# Nanobody replacements against a bacterial ABM domain-containing protein

The target is a bacterial ABM domain-containing protein: MILATTKVEDVSHFLDVFSTKGADKRAEHGSKGSTVFRDPNEADRVWVLFDWDEAGWAAFVSDPDVPPILKEAGHVGKPQAAQPAGTYRA

The starting nanobody, numbered sequentially along its chain: EVQLVESGGGLVQPGGSLRLSCAASGFTFSSYAMSWVRQAPGKGLEWIGTIIPDGTTAYNPSLKSLVTISRDNSKNTLYLQMNSLRAEDTATYYCAAANIYFGVGDIDWFDYWGQGTTVTVSS

Structure prediction before any mutation:
């Protein structure tokens, strides 16, 4: 699992690109799915949980085809991913 | 000052092999995902592969059989082994570094890029 966050210019437009061009590129790097959340305090911030391993995520952020897609989606910068701290059964 | 310096490029015959190196300084190399990216003349950037700190690799599927990426964290050096080279592999080869976690990510693509080393495959 990869947990990431970013600011976007417009959440609705972000989701349109995220669910089309973004999804195609993520699938190329082995992503199995994603869930998007809105930040409770910052209206322009989203959080995403990706069903992805670390190597696939690193490959995605290293793919030069990705930055134009992020720009089209209205990202206000590079997504930041949280480092895993543990996985629990409950 | 952060530096990524590629070396090992040059002229090679078709079918030949070449090993590129990327010497890193000015950052904690062992904490970064490292990538090789190439750009053929008049073409866009093409991702070759990425190696994360624990040594796990991911490769462009079209290139996977031809390339091997490795890293030596004790020497702050990234390597690209290329085999069975063809004219279409003529390009400038760049190494690049990204912190894929919180606290270090830049607004743009990779945090750091090298200046590139040129490989020419000519019959």
């Amino acid at each position: 699992m990869i947990l990431a966050t970013t600011k976007v210019e417009d959440v609705s437009h972000f989701l349109d690109v995220f669910s089309t061009k973004g999804a195609d590129k993520r699938a190329e790097h082995g992503s199995k799915g994603s869930t998007v959340f809105r930040d409770p305090n910052e209206a322009d911030r989203v959080w995403v949980l990706f069903d992805w391993d670390e190597a696939g995520w690193a490959a995605f952020v290293s793919d030069p085809d990705v930055p134009p897609i992020l720009k089209e989606a209205g990202h206000v910068g590079k997504p930041q991913a949280a480092q895993p701290a543990g996985t629990y059964r409950a | 000052e952060v530096q990524l310096v590629e070396s090992g490029g040059g002229l090679v015959q078709p079918g030949g092999s070449l090993r590129l190196s990327c010497a890193a300084s000015g950052f904690t190399f062992s904490s970064y995902a490292m990538s090789w990216v190439r750009q053929a003349p008049g073409k866009g950037l093409e991702w070759i592969g990425t190696i994360i700190p624990d040594g796990t690799t991911a490769y462009n599927p079209s290139l996977k059989s031809l390339v091997t990426i490795s890293r030596d964290n004790s020497k702050n050096t990234l390597y690209l082994q290329m085999n069975s080279l063809r004219a279409e592999d003529t390009a400038t080869y760049y190494c690049a570094a990204a912190n894929i976690y919180f606290g270090v990510g830049d607004i743009d693509w990779f945090d750091y890029w090298g200046q590139g080393t040129t490989v020419t495959v000519s019959s």

Every structure and binding outcome here is computed, and none has been measured.

## 1. Gly105 to Val

Replacing Gly105 with Val in the binder's CDR3 is predicted to be neutral. Glycine has no consistent partner, whereas valine lies against target Val61, Val66 and Leu70 and forms a hydrogen bond between its backbone and that of Val61. These favorable-looking contacts do not explain the lack of a gain. The starting design remains the running best.

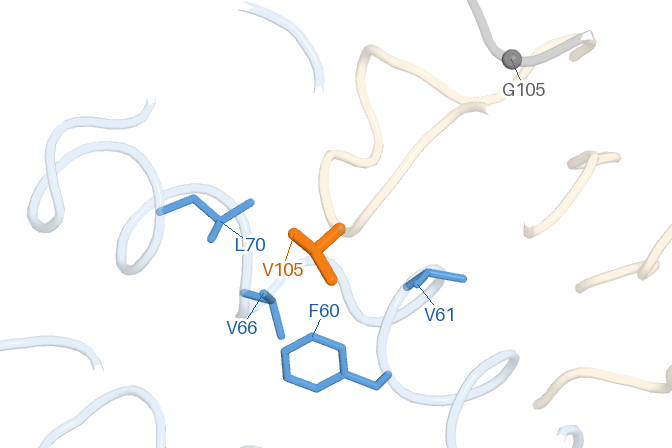
Gly105 to Val near target Phe60, Val61, Val66 and Leu70, with the old binder laid onto the new pose, the old residue gray, the new orange and target residues blue. Each close-up shows one of several predicted models, with close polar atoms joined by dashes; the text counts only contacts that most of the models share.

## 2. Thr50 to Ile and Asp106 to Tyr

With Thr50 to Ile in CDR2 and Asp106 to Tyr in CDR3, the candidate underperforms in silico. Isoleucine keeps threonine's contact with target Ala58 but has no hydroxyl to hydrogen bond with target Ser62. Tyr106 loses aspartate's faint contact with target Lys78.

Nearby, binder Ser35 loses its hydrogen bond to Ser62, and framework Leu45 and Trp47 part from target Pro64 and Asp63, respectively. The bulkier isoleucine may disturb this patch, but either replacement could be responsible, and neither is kept.

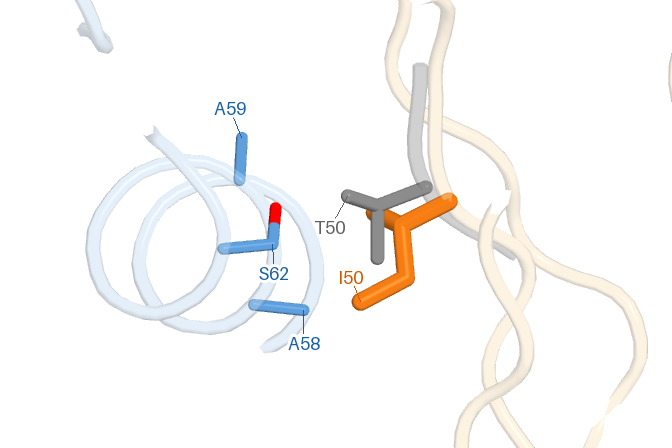
Thr50 to Ile beside target Ala58, Ala59 and Ser62.

## 3. Ala33 to Met and Trp109 to Ile

Ala33 to Met in CDR1, together with Trp109 to Ile in CDR3, is predicted to destabilize the complex. Alanine only grazes target Ala58, while methionine rests against both Ala58 and Val61. Ile109 also meets Val61, but gives up tryptophan's contact with target Pro67 and its backbone hydrogen bond to target Lys78. Losing the broad indole may cost more than the new contacts return, though the two effects cannot be separated. Both replacements are dropped.

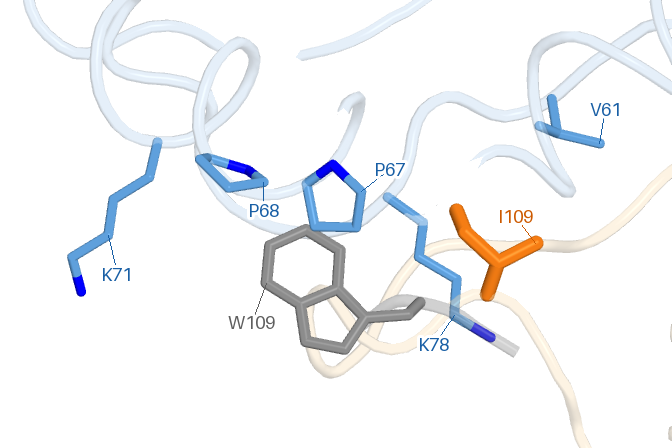
Trp109 to Ile with target Val61, Pro67, Pro68, Lys71 and Lys78.

## 4. Tyr101 to Ile

Tyr101 to Ile in CDR3 is predicted to be strongly deleterious. Tyrosine hydrogen bonds to target Glu54 and lies against both that helix residue and the target loop from Ala81 to Pro84. With isoleucine, the binder cannot be placed reliably, so its contacts are unknown. A short, branched hydrocarbon probably cannot bridge helix and loop as the phenol ring does. Tyr101 stays.

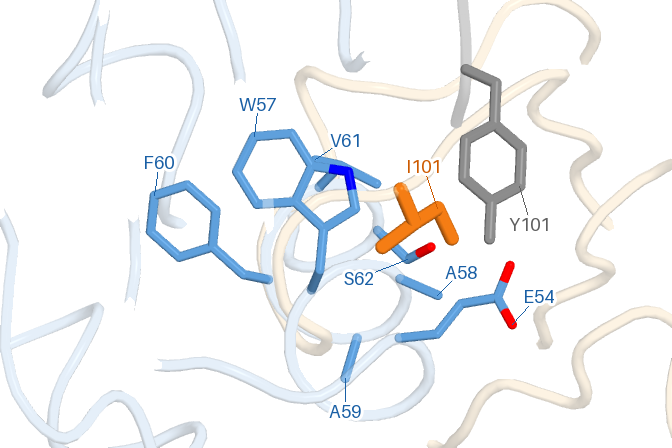
Tyr101 to Ile, laid onto the earlier design's pose, with target Glu54 and Trp57 through Ser62.

## 5. Thr56 to Tyr and Tyr101 to Phe

The candidate carrying Thr56 to Tyr in CDR2 and Tyr101 to Phe underperforms by a wide margin in silico. No dependable binding arrangement emerges. Phenylalanine retains the ring but lacks the hydroxyl that can bond to target Glu54, which suggests that this group matters. However, a large ring in place of Thr56, which sits against target Ala55, could also be disruptive. The running best is unchanged.

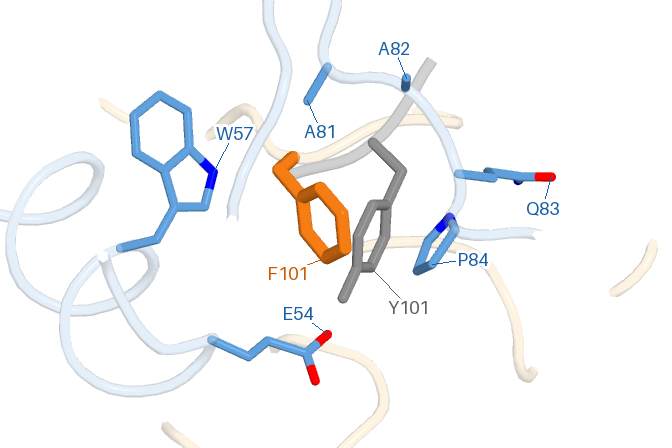
Tyr101 to Phe with target Glu54 and Ala81 through Pro84.

## 6. Ala98 to Asp and Asp106 to Trp

Two CDR3 replacements, Ala98 to Asp and Asp106 to Trp, are predicted to destabilize the complex severely. Beforehand, Ala98 has no lasting target contact and Asp106 only brushes target Lys78. Afterward, the binder's position is too uncertain to read, so contacts offer no explanation. A poorly solvated charge at 98 or extra bulk at 106 might distort the loop. Neither is carried forward.

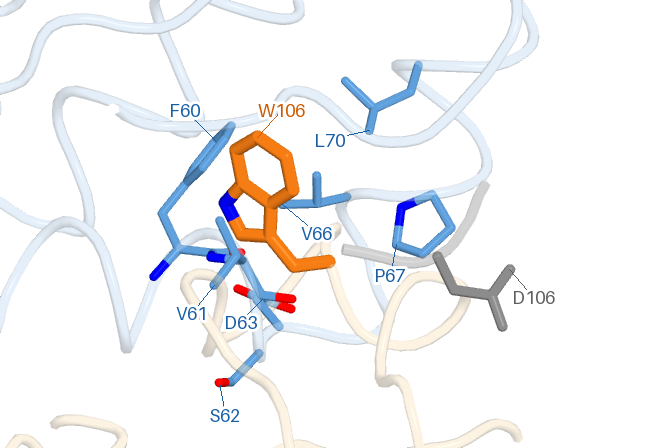
Asp106 to Trp, laid onto the earlier design's pose, with target Phe60 through Asp63, Val66, Pro67 and Leu70.

## 7. Ile52 to Lys and Tyr101 to Lys

Combining Ile52 to Lys in CDR2 with Tyr101 to Lys is predicted to be highly deleterious. Both original residues touch target Glu54, and Ile52 also covers target Ala55. Lysines could in principle pair with the glutamate, yet no credible complex results. The site may need shaped, largely nonpolar surfaces more than an opposite charge. The pair is discarded.

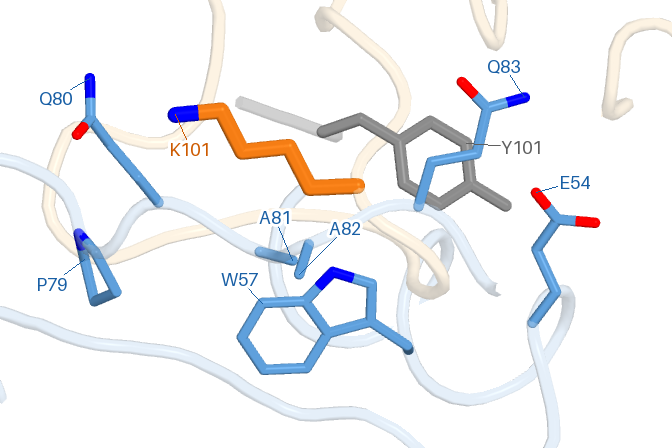
Tyr101 to Lys, laid onto the earlier design's pose, with target Glu54, Trp57 and Pro79 through Gln83.

## 8. Asp108 to Glu

With Asp108 to Glu in CDR3, the candidate roughly matches the running best in silico. The longer acid keeps a marginal contact with target Lys78 and just reaches target Pro67, against which binder Ile107 now settles. Keeping the same charge at the rim of the interface plausibly changes little. Asp108 is retained.

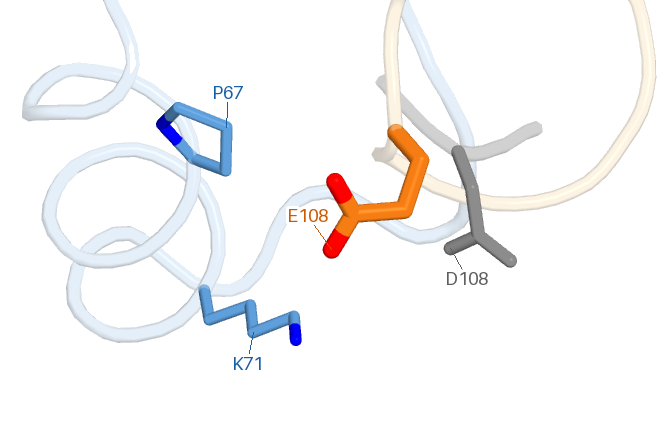
Asp108 to Glu near target Pro67 and Lys71.

## 9. Tyr101 to Asp

Changing Tyr101 to Asp is predicted to destabilize the complex greatly. The binder no longer has a well-defined placement. Aspartate lacks the ring that covers the target's Ala81 to Pro84 loop, and it would bring a negative charge toward target Glu54. Since uncharged isoleucine also fares badly, the loss of tyrosine's shape and hydrogen bond is the likelier common cause. The replacement is dropped.

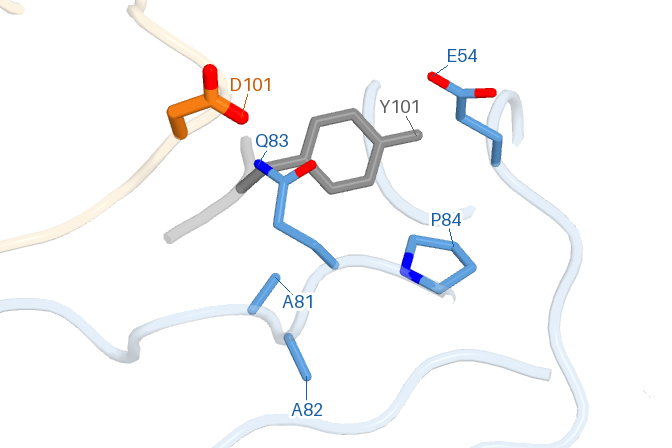
Tyr101 to Asp with target Glu54 and Ala81 through Pro84.

## 10. Asp106 to Gly and Phe110 to Met

With Asp106 to Gly and Phe110 to Met, both in CDR3, the candidate outperforms the running best in silico. Gly106 skims target Gly77 as well as Lys78, and Met110 keeps phenylalanine's contact with target Ser62. Binder Trp109 gains a contact with target Phe60.

Glycine's backbone freedom or methionine's flexible side chain may help the loop settle against the target, but neither can be credited alone. Both pass into the new running best.

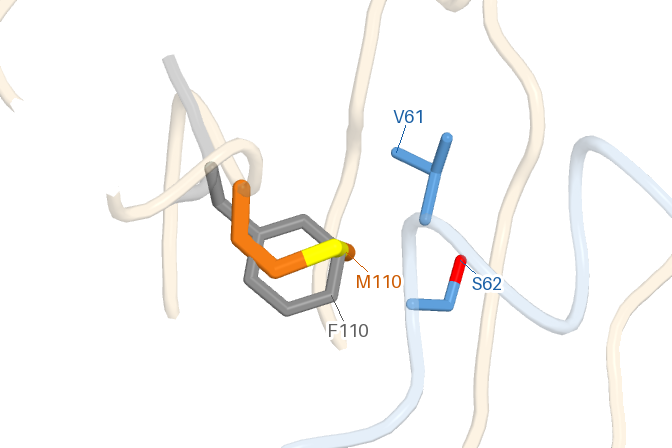
Phe110 to Met beside target Val61 and Ser62.

## 11. Val104 to Gln and Gly105 to Tyr

Val104 to Gln and Gly105 to Tyr are together predicted to be neutral. Glutamine, like valine, only grazes target Lys78. Tyrosine loses glycine's slight contact with that lysine and finds no other regular partner, while binder Trp109 leaves target Phe60. This stretch of CDR3 seems to tolerate larger side chains without profiting from them. Neither replacement is adopted.

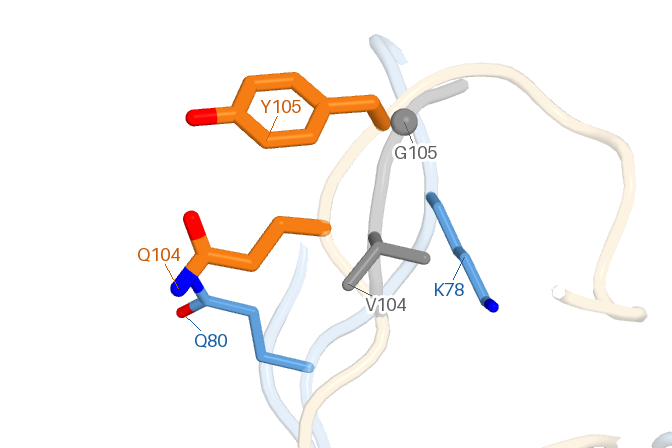
Val104 to Gln and Gly105 to Tyr near target Lys78 and Gln80, with the old binder laid onto the new pose.

## 12. Thr50 to Val

Thr50 to Val in CDR2 is predicted to be beneficial. In the running best, threonine touches target Ala58 and Ala59 but no longer hydrogen bonds to Ser62. Valine fits against all three. The target serine gains a hydrogen bond from binder Trp47 and loses the one from binder Ser35.

Valine has nearly threonine's shape, with a methyl in place of the hydroxyl, which probably suits this alanine-rich helix face. Isoleucine in candidate 2 may be too large, although its accompanying replacement clouds the comparison. Val50 joins the running best.

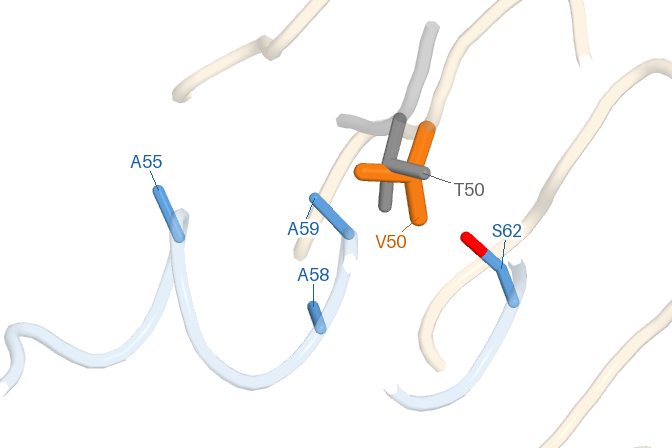
Thr50 to Val with target Ala55, Ala58, Ala59 and Ser62.

## 13. Thr56 to Asn and Tyr101 to Thr

Pairing Thr56 to Asn with Tyr101 to Thr gives a candidate that badly underperforms in silico. Neither new residue holds a target contact, so position 56 loses Ala55 and position 101 loses Glu54, Gln83 and Pro84. Binder Ile100 separates from target Trp57, backbone hydrogen bond included, and binder Trp47 no longer rests on target Ser62.

Binder Phe102 picks up target Ile2, Trp57 and Ala81, evidently without compensating. The single replacements at 101 make the missing tyrosine the main suspect, though Asn56 may contribute. Both are rejected.

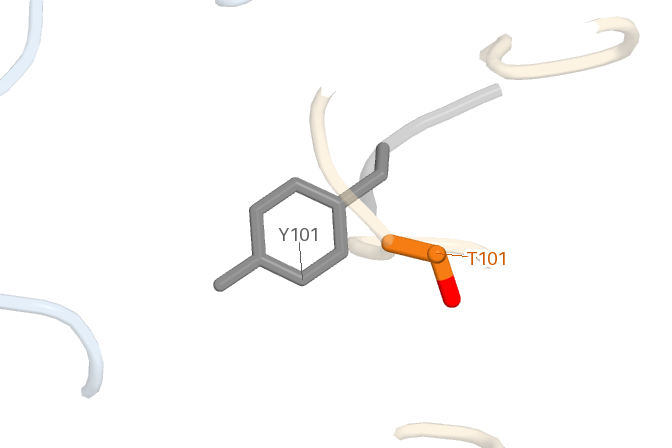
Tyr101 to Thr, with the old binder laid onto the new pose and no target residue close enough to draw.

## 14. Val104 to Ala

Shortening Val104 to Ala is predicted to leave the complex about as stable as before. The faint contact with target Lys78 disappears, as does binder Trp109's backbone hydrogen bond to that residue. As glutamine also suggests, the side chain at 104 appears to contribute little. The running best keeps valine.

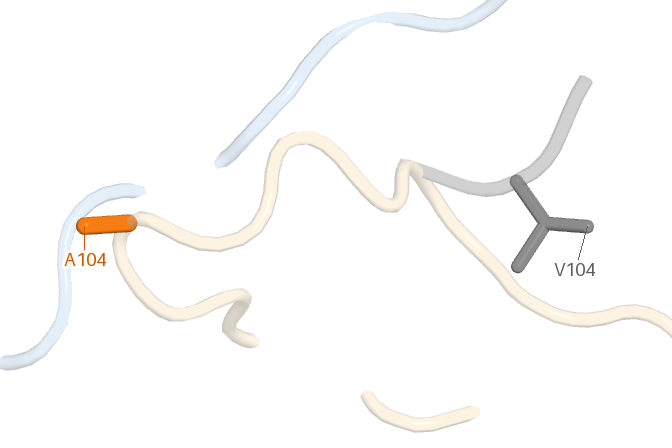
Val104 to Ala, with the old binder laid onto the new pose and no target residue within drawing range.

## 15. Asn99 to Asp

Asn99 to Asp in CDR3 makes no clear difference in silico. Asparagine has no regular target partner, and aspartate makes only glancing contact with target Lys78. The charges are complementary, but so loose an approach probably offers little. Asn99 stays.

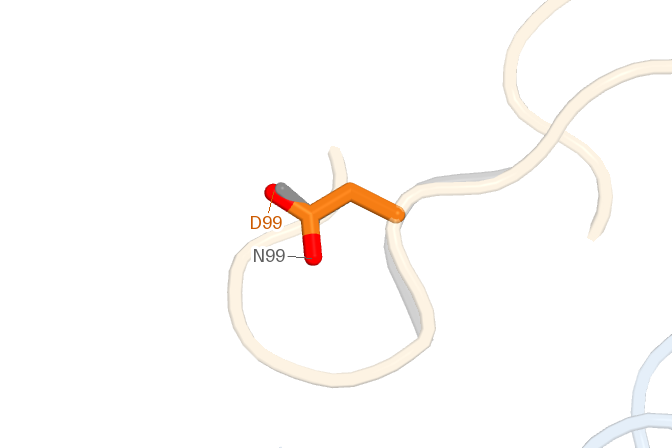
Asn99 to Asp, with no target residue near enough to show.

## 16. Ala98 to Val

Replacing Ala98 with Val is predicted to be neutral. A light touch on target Val61 becomes a firmer hydrophobic contact, without evident benefit. The position seems to have room for a slightly larger nonpolar group, while the effect of aspartate in candidate 6 remains entangled with that of Trp106. Valine is not carried forward.

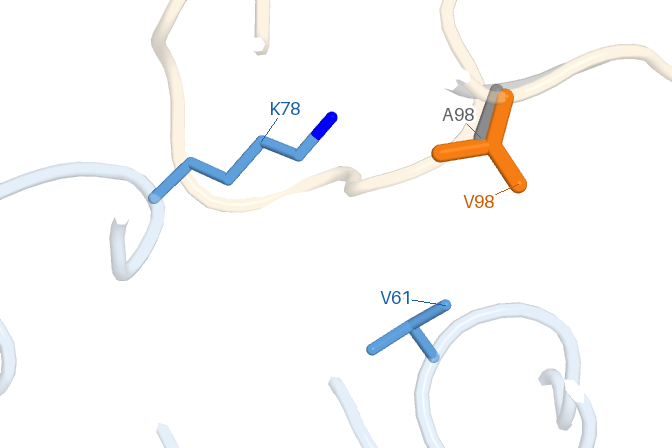
Ala98 to Val with target Val61 and Lys78.

## 17. Ile100 to Asn

With Ile100 to Asn in CDR3, the candidate underperforms in silico. Isoleucine nestles among target Glu54, Trp57, Ala58 and Val61 and makes a backbone hydrogen bond to Trp57. Asparagine leaves this patch and merely brushes target Lys78.

The neighboring residues shift as well. Binder Tyr101 trades target Gln83 and Pro84 for contact and a backbone hydrogen bond with Trp57, binder Phe102 moves against Glu54, and binder Trp109 loses its backbone bond to Lys78. The hydrophobic isoleucine apparently holds the loop in register, and it is retained.

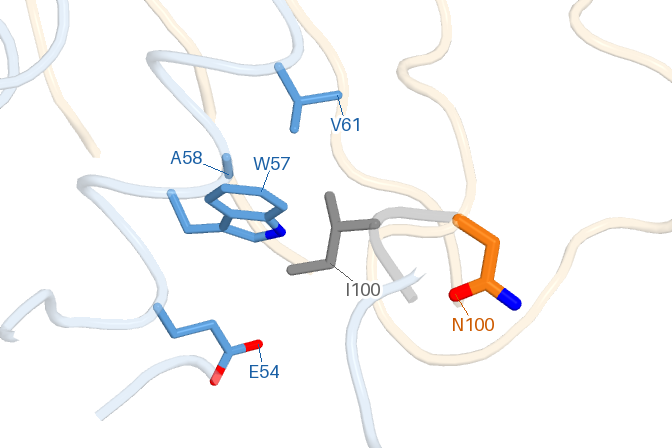
Ile100 to Asn with target Glu54, Trp57, Ala58 and Val61.

## The final design and what the target favors

The best design overall is candidate 12, carrying Thr50 to Val, Asp106 to Gly and Phe110 to Met: EVQLVESGGGLVQPGGSLRLSCAASGFTFSSYAMSWVRQAPGKGLEWIGVIIPDGTTAYNPSLKSLVTISRDNSKNTLYLQMNSLRAEDTATYYCAAANIYFGVGGIDWMDYWGQGTTVTVSS

It far outperforms the starting nanobody in silico, and its interface is predicted with moderate confidence.

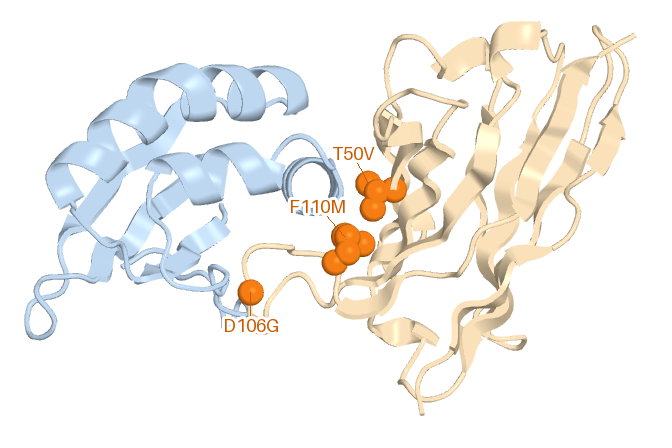
The whole final complex, with the target pale blue, the binder pale orange and side chains that differ from the start as orange spheres.

The predictions favor a hydrophobic residue at binder position 100, seated on the target helix around Trp57 and Val61. Beside it they favor tyrosine at 101, bonding to target Glu54 and reaching Gln83 and Pro84. In CDR2, a small nonpolar valine at 50 suits target Ala58, Ala59 and Ser62, while Ile52 and Thr56 cover target Ala55. Framework Val37, Leu45 and Trp47 surround target Pro64, and Trp47 also hydrogen bonds to Ser62, though no candidate tests these framework positions.

Further along CDR3, the evidence comes from paired replacements. It favors the large Trp109 against target Trp57, Val61, Leu70 and Pro79, the pliable Met110 against target Val61 and Ser62, and glycine at 106. In the final model, target Lys78 makes backbone hydrogen bonds with binder Gly106 and Trp109 and a salt bridge with binder Asp111.

The predictions argue against replacing Tyr101 or putting a polar residue at 100 and, less certainly, against extra bulk at 50 or 106 or a smaller residue at 109. The replacements tried at 99, 104, 105 and 108 bring no predicted gain, even where they add contacts.